Target, ABA-responsive protein ABR18 from Pisum sativum: MGVFTYENDTTSTVPPAKLFKAVVHDADLIVPKVVDSIKTVEILEGNGGPGTVKKLTFVEGGQTLYVLHKVEAIDDAKFEYNYSIVGGVGISDIVEKISFEAKLFEGPNGGSVGKMIVKYHTKGDAKPIEKEVEEGKAKGDALFKAIEAYVLANPNYN

Starting minibinder: MSLEELLKEMKEDAELDLSEFEGFKITSVKREGNILYIEAILSSGEKLSFRVEVFNGKLFLQINKKRVFVIRNPKLVEEFKEILKKVQ

In silico complex, binder last:
């Protein structure tokens, strides 16, 4: 099994506790509001903690697609969140799993700095298709920014 | 339309298996802005909770804090807004 590692950094003016809550704990309610293609977000197993499996169903190009999102670890005190894509879009004959290890830090002026390690777990030593990795990054970045914008635009969110 | 009828229509619109929620009775309704928090009980005695929110012309139906469905049907959005006005 091959493992291909990518690193992503981000910044936000949202304080880390609030941003972490939005991205980790309230995502099931926020993501459908900020991603227009979403039809459902469903917890298939678990209660939100490690081992929870979520299915996000959405429409793209007239086709109903899904993503299976597995919660691997949550540490609220350290703002650490690990999860994996284990099925649906992103998983293929080449890619068995995509794991994400995310951490928020206090940034300047009360905001946040985010660091994420992304690992593509492949069958044998096959390499992920670079265009698909780039597209996955772009979608993840856009989703993060959409959640941030929701938080900033909704002052009653806490 | 009653809130019970609206909830059934929303579940049908989202193509949910309705058998699982047949025969529920609402036991409480609380409003917070554009959100209704609804508690109900099945004939089995099992509890159900619904959270319905109108946002940007859509309804967001959450069942038992586990499943969120997006309802785009304008008729149902309008019916929810009318019910929302009656709850304080």
């Amino acid at each position: 099994m091959g493992v291909f590692t990518y690193e992503n950094d981000t910044t936000s003016t949202v304080p880390p506790a609030k941003l972490f809550k939005a991205v980790v704990h309230d995502a099931d309610l926020i993501v459908p509001k900020v991603v227009d293609s979403i039809k459902t977000v469903e917890i298939l197993e678990g209660n939100g903690g490690p081992g929870t499996v979520k299915k996000l169903t959405f429409v793209e190009g007239g086709q109903t697609l899904y993503v299976l999102h597995k919660v691997e670890a949550i540490d609220d005190a350290k703002f650490e969140y690990n999860y994996s894509i284990v099925g649906g879009v992103g998983i293929s004959d080449i890619v068995e799993k995509i794991s994400f290890e995310a951490k928020l830090f206090e940034g300047p002026n009360g905001g946040s700095v985010g660091k994420m390690i992304v690992k593509y777990h492949t069958k044998g030593d096959a390499k992920p298709i670079e265009k698909e990795v780039e597209e996955g990054k772009a979608k993840g970045d856009a989703l993060f920014k959409a959640i941030e914008a929701y938080v900033l635009a909704n002052p009653n969110y806490n | 339309m009653s809130l019970e009828e609206l909830l059934k229509e929303m579940k049908e619109d989202a193509e949910l298996d309705l058998s699982e929620f047949e025969g529920f009775k609402i036991t409480s309704v609380k409003r917070e802005g554009n959100i209704l928090y609804i508690e109900a009980i099945l004939s089995s005695g099992e509890k159900l909770s619904f959270r319905v929110e109108v946002f940007n012309g859509k309804l967001f139906l959450q069942i038992n804090k586990k499943r969120v469905f997006v309802i785009r049907n304008p008729k149902l959005v309008e019916e929810f807004k009318e019910i929302l006005k009656k709850v304080q």

All structures here were computed, so every effect on binding is a prediction rather than a measurement.

## Mutant 1

Consider Q62W, R67V and V68Y, which together left predicted binding about the same. Binder Tyr68 kept valine's backbone hydrogen bond to target Val41 and added packing against Asp28, Leu29, Pro32 and Val41. Binder Trp62 settled against target Leu29, while Val67 largely gave up target Glu42, which binder Leu16 now reached. The extra packing brought no net benefit, and the starting design remained the parent.

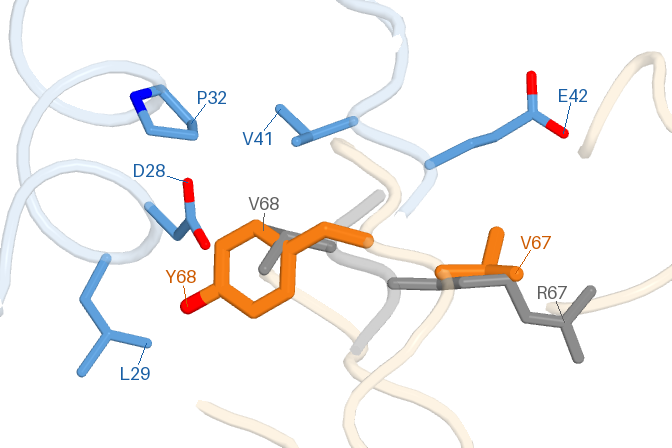
V68Y and R67V (old side chains gray, new orange) with target Asp28, Leu29, Pro32, Val41 and Glu42 (blue). The close-ups each come from a single predicted structure, whose polar contacts are dashed; the text goes by what most predictions agree on, which may be fewer bonds.

## Mutant 2

The combination of F55E, K66P and V68Y was a large loss for predicted binding. No reliable bound arrangement emerged. In the parent, binder Phe55 lay against target Lys33 and Tyr150, and binder Lys66 paired backbones with target Ile43. Proline lacks an amide hydrogen and may have disrupted that strand pairing.

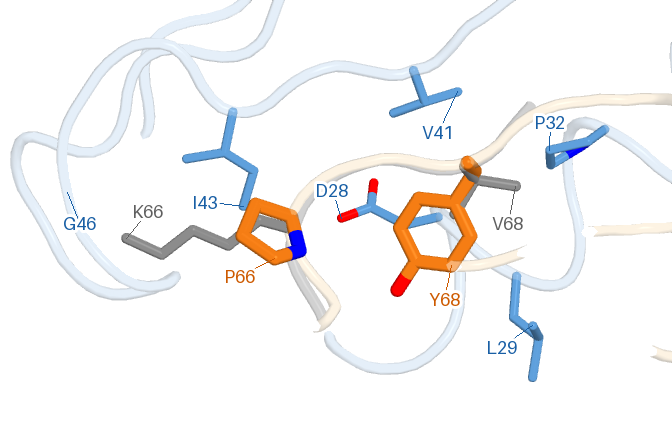
V68Y and K66P with target Asp28, Leu29, Pro32, Val41 and Ile43.

## Mutant 3

This mutant carried R31K, V68N and F69Y; modelled binding was enhanced. Binder Asn68 kept the backbone pairing with target Val41, added a side-chain hydrogen bond to that backbone, and rested against Asp28 and Val41. Binder Tyr69 stayed on target Thr40 and hydrogen-bonded to Glu42, which phenylalanine's ring could not do. Binder Lys66 also gained hydrogen bonds to target Gly46 and Asn47, while binder position 31 made no lasting contact. The new polar bonds plausibly helped, though no swap was isolated. This became the parent.

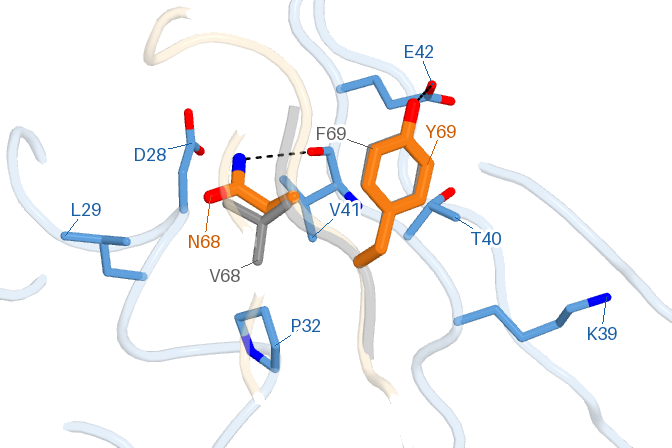
V68N and F69Y with target Asp28, Thr40, Val41 and Glu42.

## Mutant 4

Binding was computed for E9K and F55D, which helped slightly. Binder Asp55 gave up phenylalanine's packing against target Lys33 and Tyr150 and only grazed Lys33, although its negative charge may have suited that lysine. Binder Val70 gained contact with target Ile38, and binder position 9 stayed off the interface. Both swaps were carried forward.

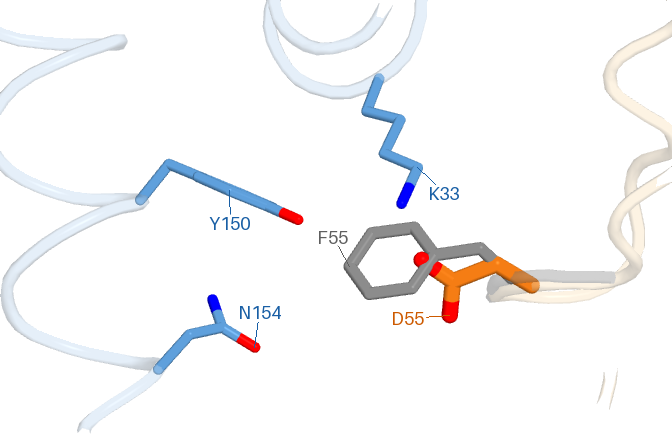
F55D with target Lys33, Tyr150 and Asn154.

## Mutant 5

Consider D55W, K66M and V70W, which greatly worsened predicted binding. The binder could not be placed with confidence. Its Val70 had fitted against target Pro32 and Ile38, where tryptophan may have been too bulky, and its Met66 could not donate lysine's hydrogen bond to target Gly46.

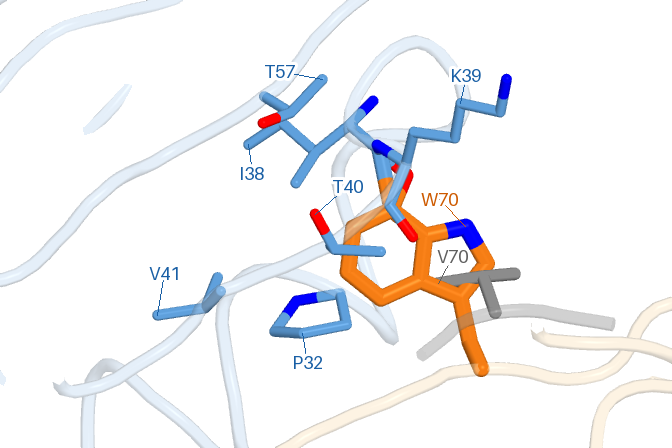
V70W with target Pro32, Ile38, Lys39 and Val41.

## Mutant 6

The set D55E, F60Y and Y69F was roughly binding-neutral in the model. The binder's longer Glu55 formed a salt bridge with target Lys33, and its Tyr60 covered target Pro32 and Lys33 as phenylalanine had. Binder Phe69 kept its packing but lost the hydrogen bond to target Glu42. Gain and loss may have cancelled, and the parent stayed.

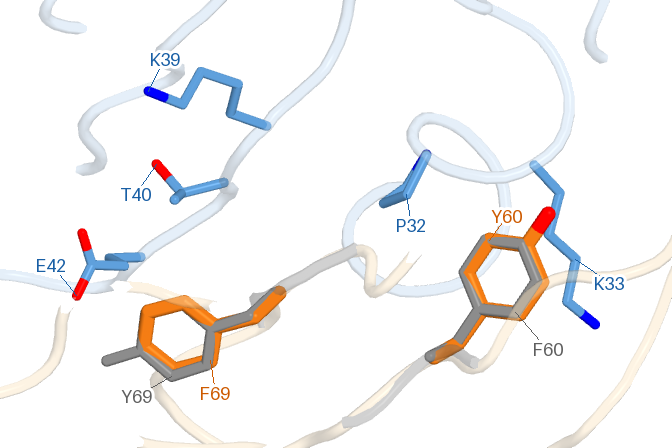
Y69F and F60Y with target Pro32, Lys33, Thr40 and Glu42.

## Mutant 7

The swaps were D55W, N68F and Y69Q; predicted binding was sharply diminished. Binder Trp55 lay against target Lys33 and Tyr150. Binder Phe68 reached target Leu29 but lost the side-chain bond to Val41, and binder Gln69 traded target Glu42 for hydrogen bonds to Lys39 and Thr40. Binder Arg51 also left target Leu29, and binder Lys66 lost its side-chain hold on target Ile43 and Gly46, suggesting that the new rings shifted the fit.

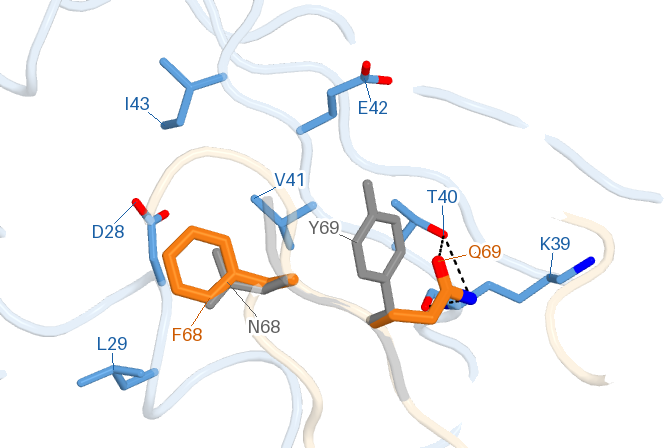
N68F and Y69Q with target Leu29, Lys39, Thr40, Val41 and Glu42.

## Mutant 8

Binding was modelled for Y37F, L42N and V77I, which helped slightly. None of these binder positions, in the second strand and second helix, touched the target consistently before or after. Binder Asp55 gained a salt bridge to target Lys33, so the effect may have been indirect. This became the parent.

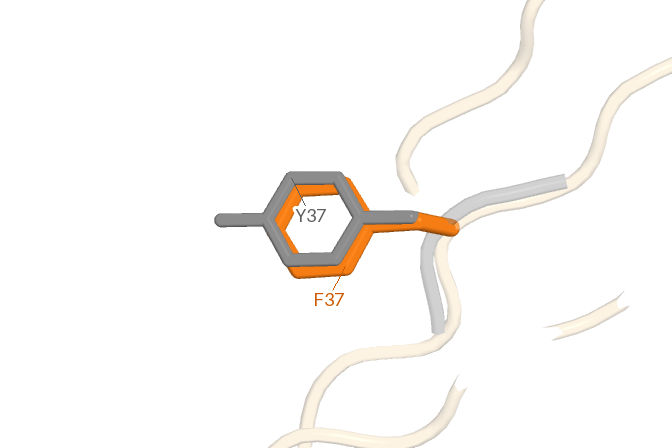
Y37F, with no target residue near enough to draw.

## Mutant 9

Consider E53P, K66W and R67H, which made predicted binding far worse. The model found no dependable complex. The swaps replaced binder residues that had formed a salt bridge with target Lys33, hydrogen-bonded to Gly46 and Asn47, and leaned on Glu42. Proline might also have distorted the binder's third strand.

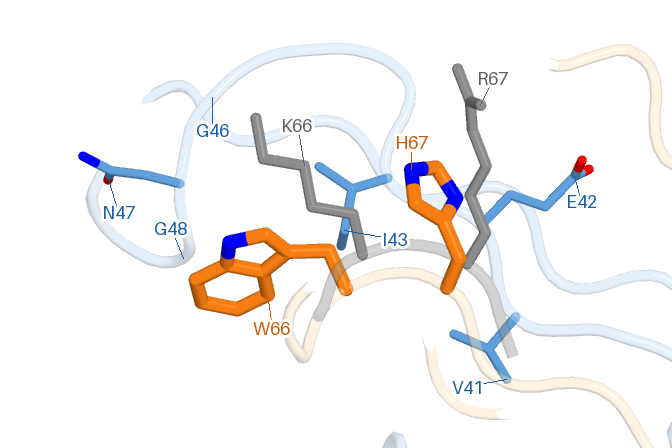
K66W and R67H with target Glu42, Ile43, Gly46 and Asn47.

## Mutant 10

Together, S43E, S49K and N68Y were a loss for computed binding. Binder positions 43 and 49 had no stable target contact. Binder Tyr68 reached target Leu29 but forfeited asparagine's side-chain bond to Val41. Binder Lys66 and Arg67 also let go of target Gly46, Asn47 and Glu42, perhaps because the ring displaced their strand.

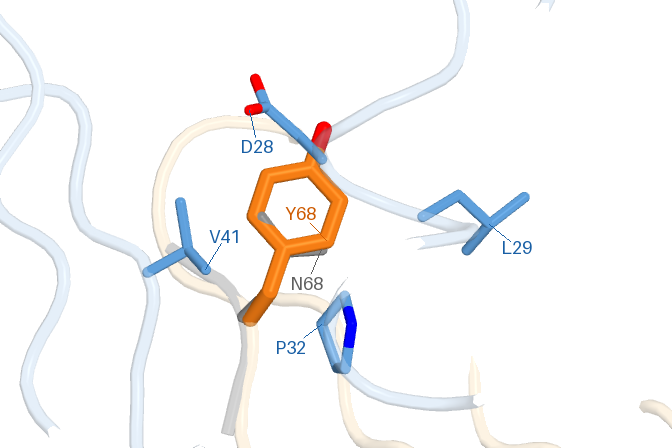
N68Y with target Asp28, Leu29, Pro32 and Val41.

## Mutant 11

This mutant combined L7A, D55E and N64A; predicted binding was diminished. Binder Glu55 kept the salt bridge to target Lys33 and added packing, while neither alanine site engaged the target. Binder Gln62 gained contact with target Leu29, but binder Arg51 came near the like-charged target Lys33. That repulsion or poorer packing within the binder may have contributed, though the contacts did not settle the cause.

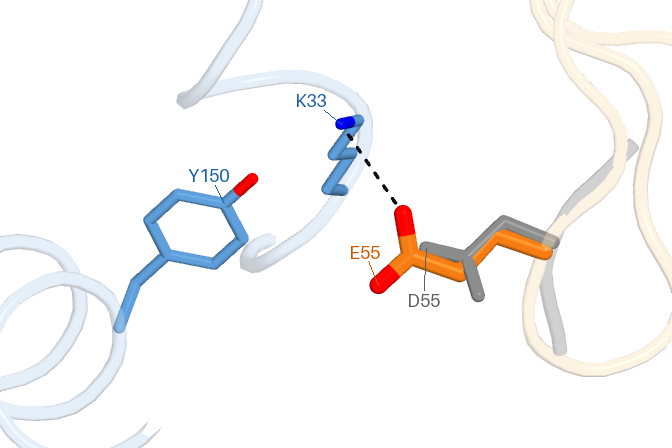
D55E with target Lys33 and Tyr150.

## Mutant 12

Binding was computed for E53Y and F60E, which hurt it badly. No trustworthy placement remained. Binder Tyr53 lacked the charge that had paired with target Lys33, and binder Glu60 lacked the ring that had covered target Pro32 and Lys33. An acid probably suited that nonpolar contact poorly.

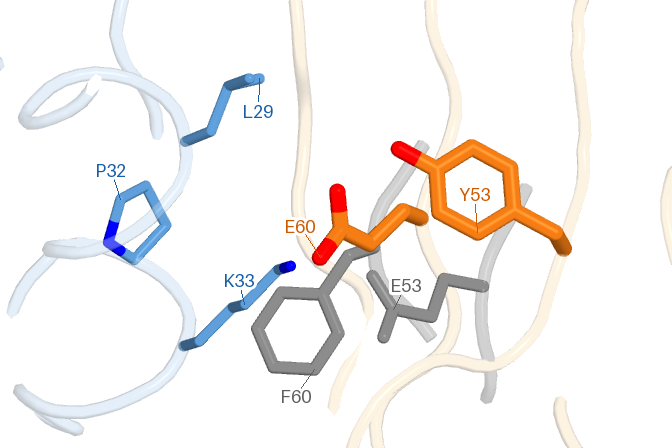
F60E and E53Y with target Leu29, Pro32 and Lys33.

## Mutant 13

Consider K66W, N68L and R72I, which greatly weakened modelled binding. Binder Trp66 and Leu68 kept their backbone pairing but lost the side-chain hydrogen bonds to target Gly46, Asn47 and Val41, with the leucine resting on Leu29 and Pro32 instead. Binder Ile72 lost arginine's bonds to the backbone of target Asp36 and Ile38, and binder Tyr69 left target Glu42. Strand pairing apparently could not make up for the missing polar contacts.

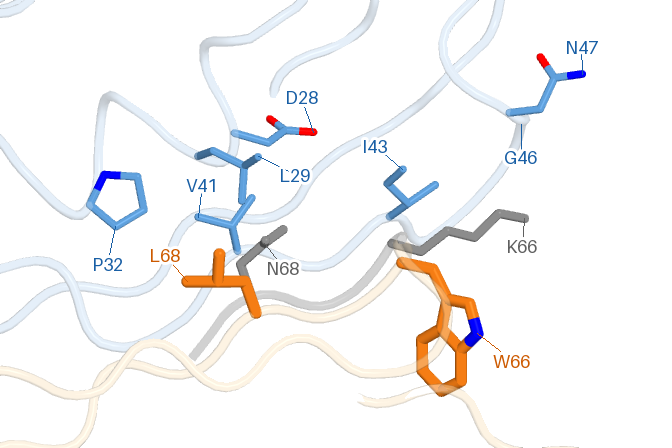
N68L and K66W with target Leu29, Pro32, Val41, Ile43, Gly46 and Asn47.

## Mutant 14

D13E with K66R was about neutral for predicted binding. Binder Arg66, another long, positive hydrogen-bond donor, kept lysine's contacts with target Ile43, Gly46 and Asn47 and added a bond to the Ile43 backbone. Binder position 13 remained off the interface. The parent was retained.

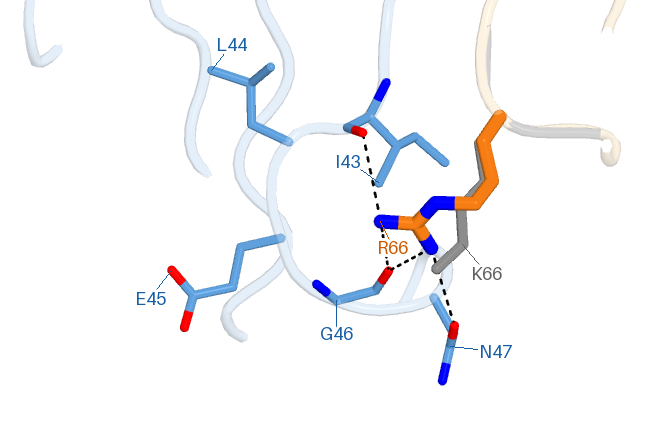
K66R with target Ile43, Gly46 and Asn47.

## Mutant 15

The swaps were K58N, K66N and V70E; predicted binding fell steeply. No convincing complex formed. Binder Asn58 lacked the charge that had paired with target Asp36, and binder Asn66 may have been too short to reach target Gly46 and Asn47. Binder Glu70 put a charge where valine had met the target's nonpolar Pro32 and Ile38.

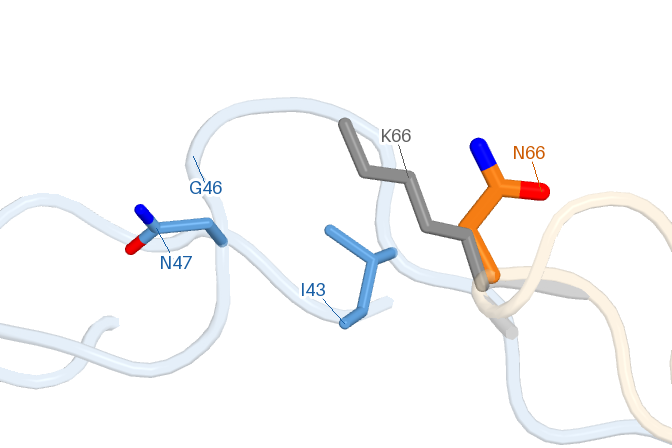
K66N with target Ile43, Gly46 and Asn47.

## Final design

Mutant 8 was the best overall, with far better predicted binding than the start and a confidently modelled interface. It carried E9K, R31K, Y37F, L42N, F55D, V68N, F69Y and V77I.

Final sequence: MSLEELLKKMKEDAELDLSEFEGFKITSVKKEGNILFIEAINSSGEKLSFRVEVDNGKLFLQINKKRNYVIRNPKLIEEFKEILKKVQ

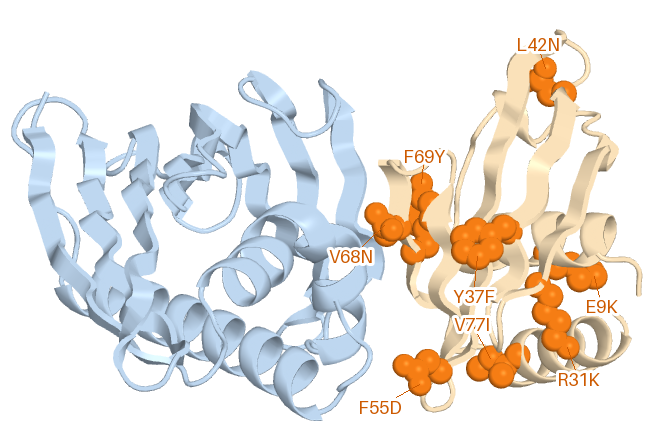
The final complex, with the target pale blue, the binder pale orange and the changed side chains as orange spheres.

## What the predictions favored

The predictions favored a binder strand whose positions 66, 68 and 70 paired backbones with target Ile43, Val41 and Lys39. Along it, they preferred lysine or arginine at 66 for the target's Gly46–Asn47 loop, asparagine at 68 for the Val41 backbone, an aromatic ring at 69 over target Thr40 and Glu42, and a compact valine at 70. Around target Lys33, they favored binder Phe60 and acids at 53 and, more tentatively, 55. Binder Arg51 against target Leu29, Lys58 with target Asp36, Arg67 on target Glu42 and Arg72 on the target's Asp36–Ile38 backbone completed the interface.

Because the swaps came in groups, individual roles remained inferences. The models argued against proline in the contacting strands, hydrophobic replacements for the binder's Lys66, Asn68 or Arg72, tryptophan at 55 or 70, and acids at 60 or 70.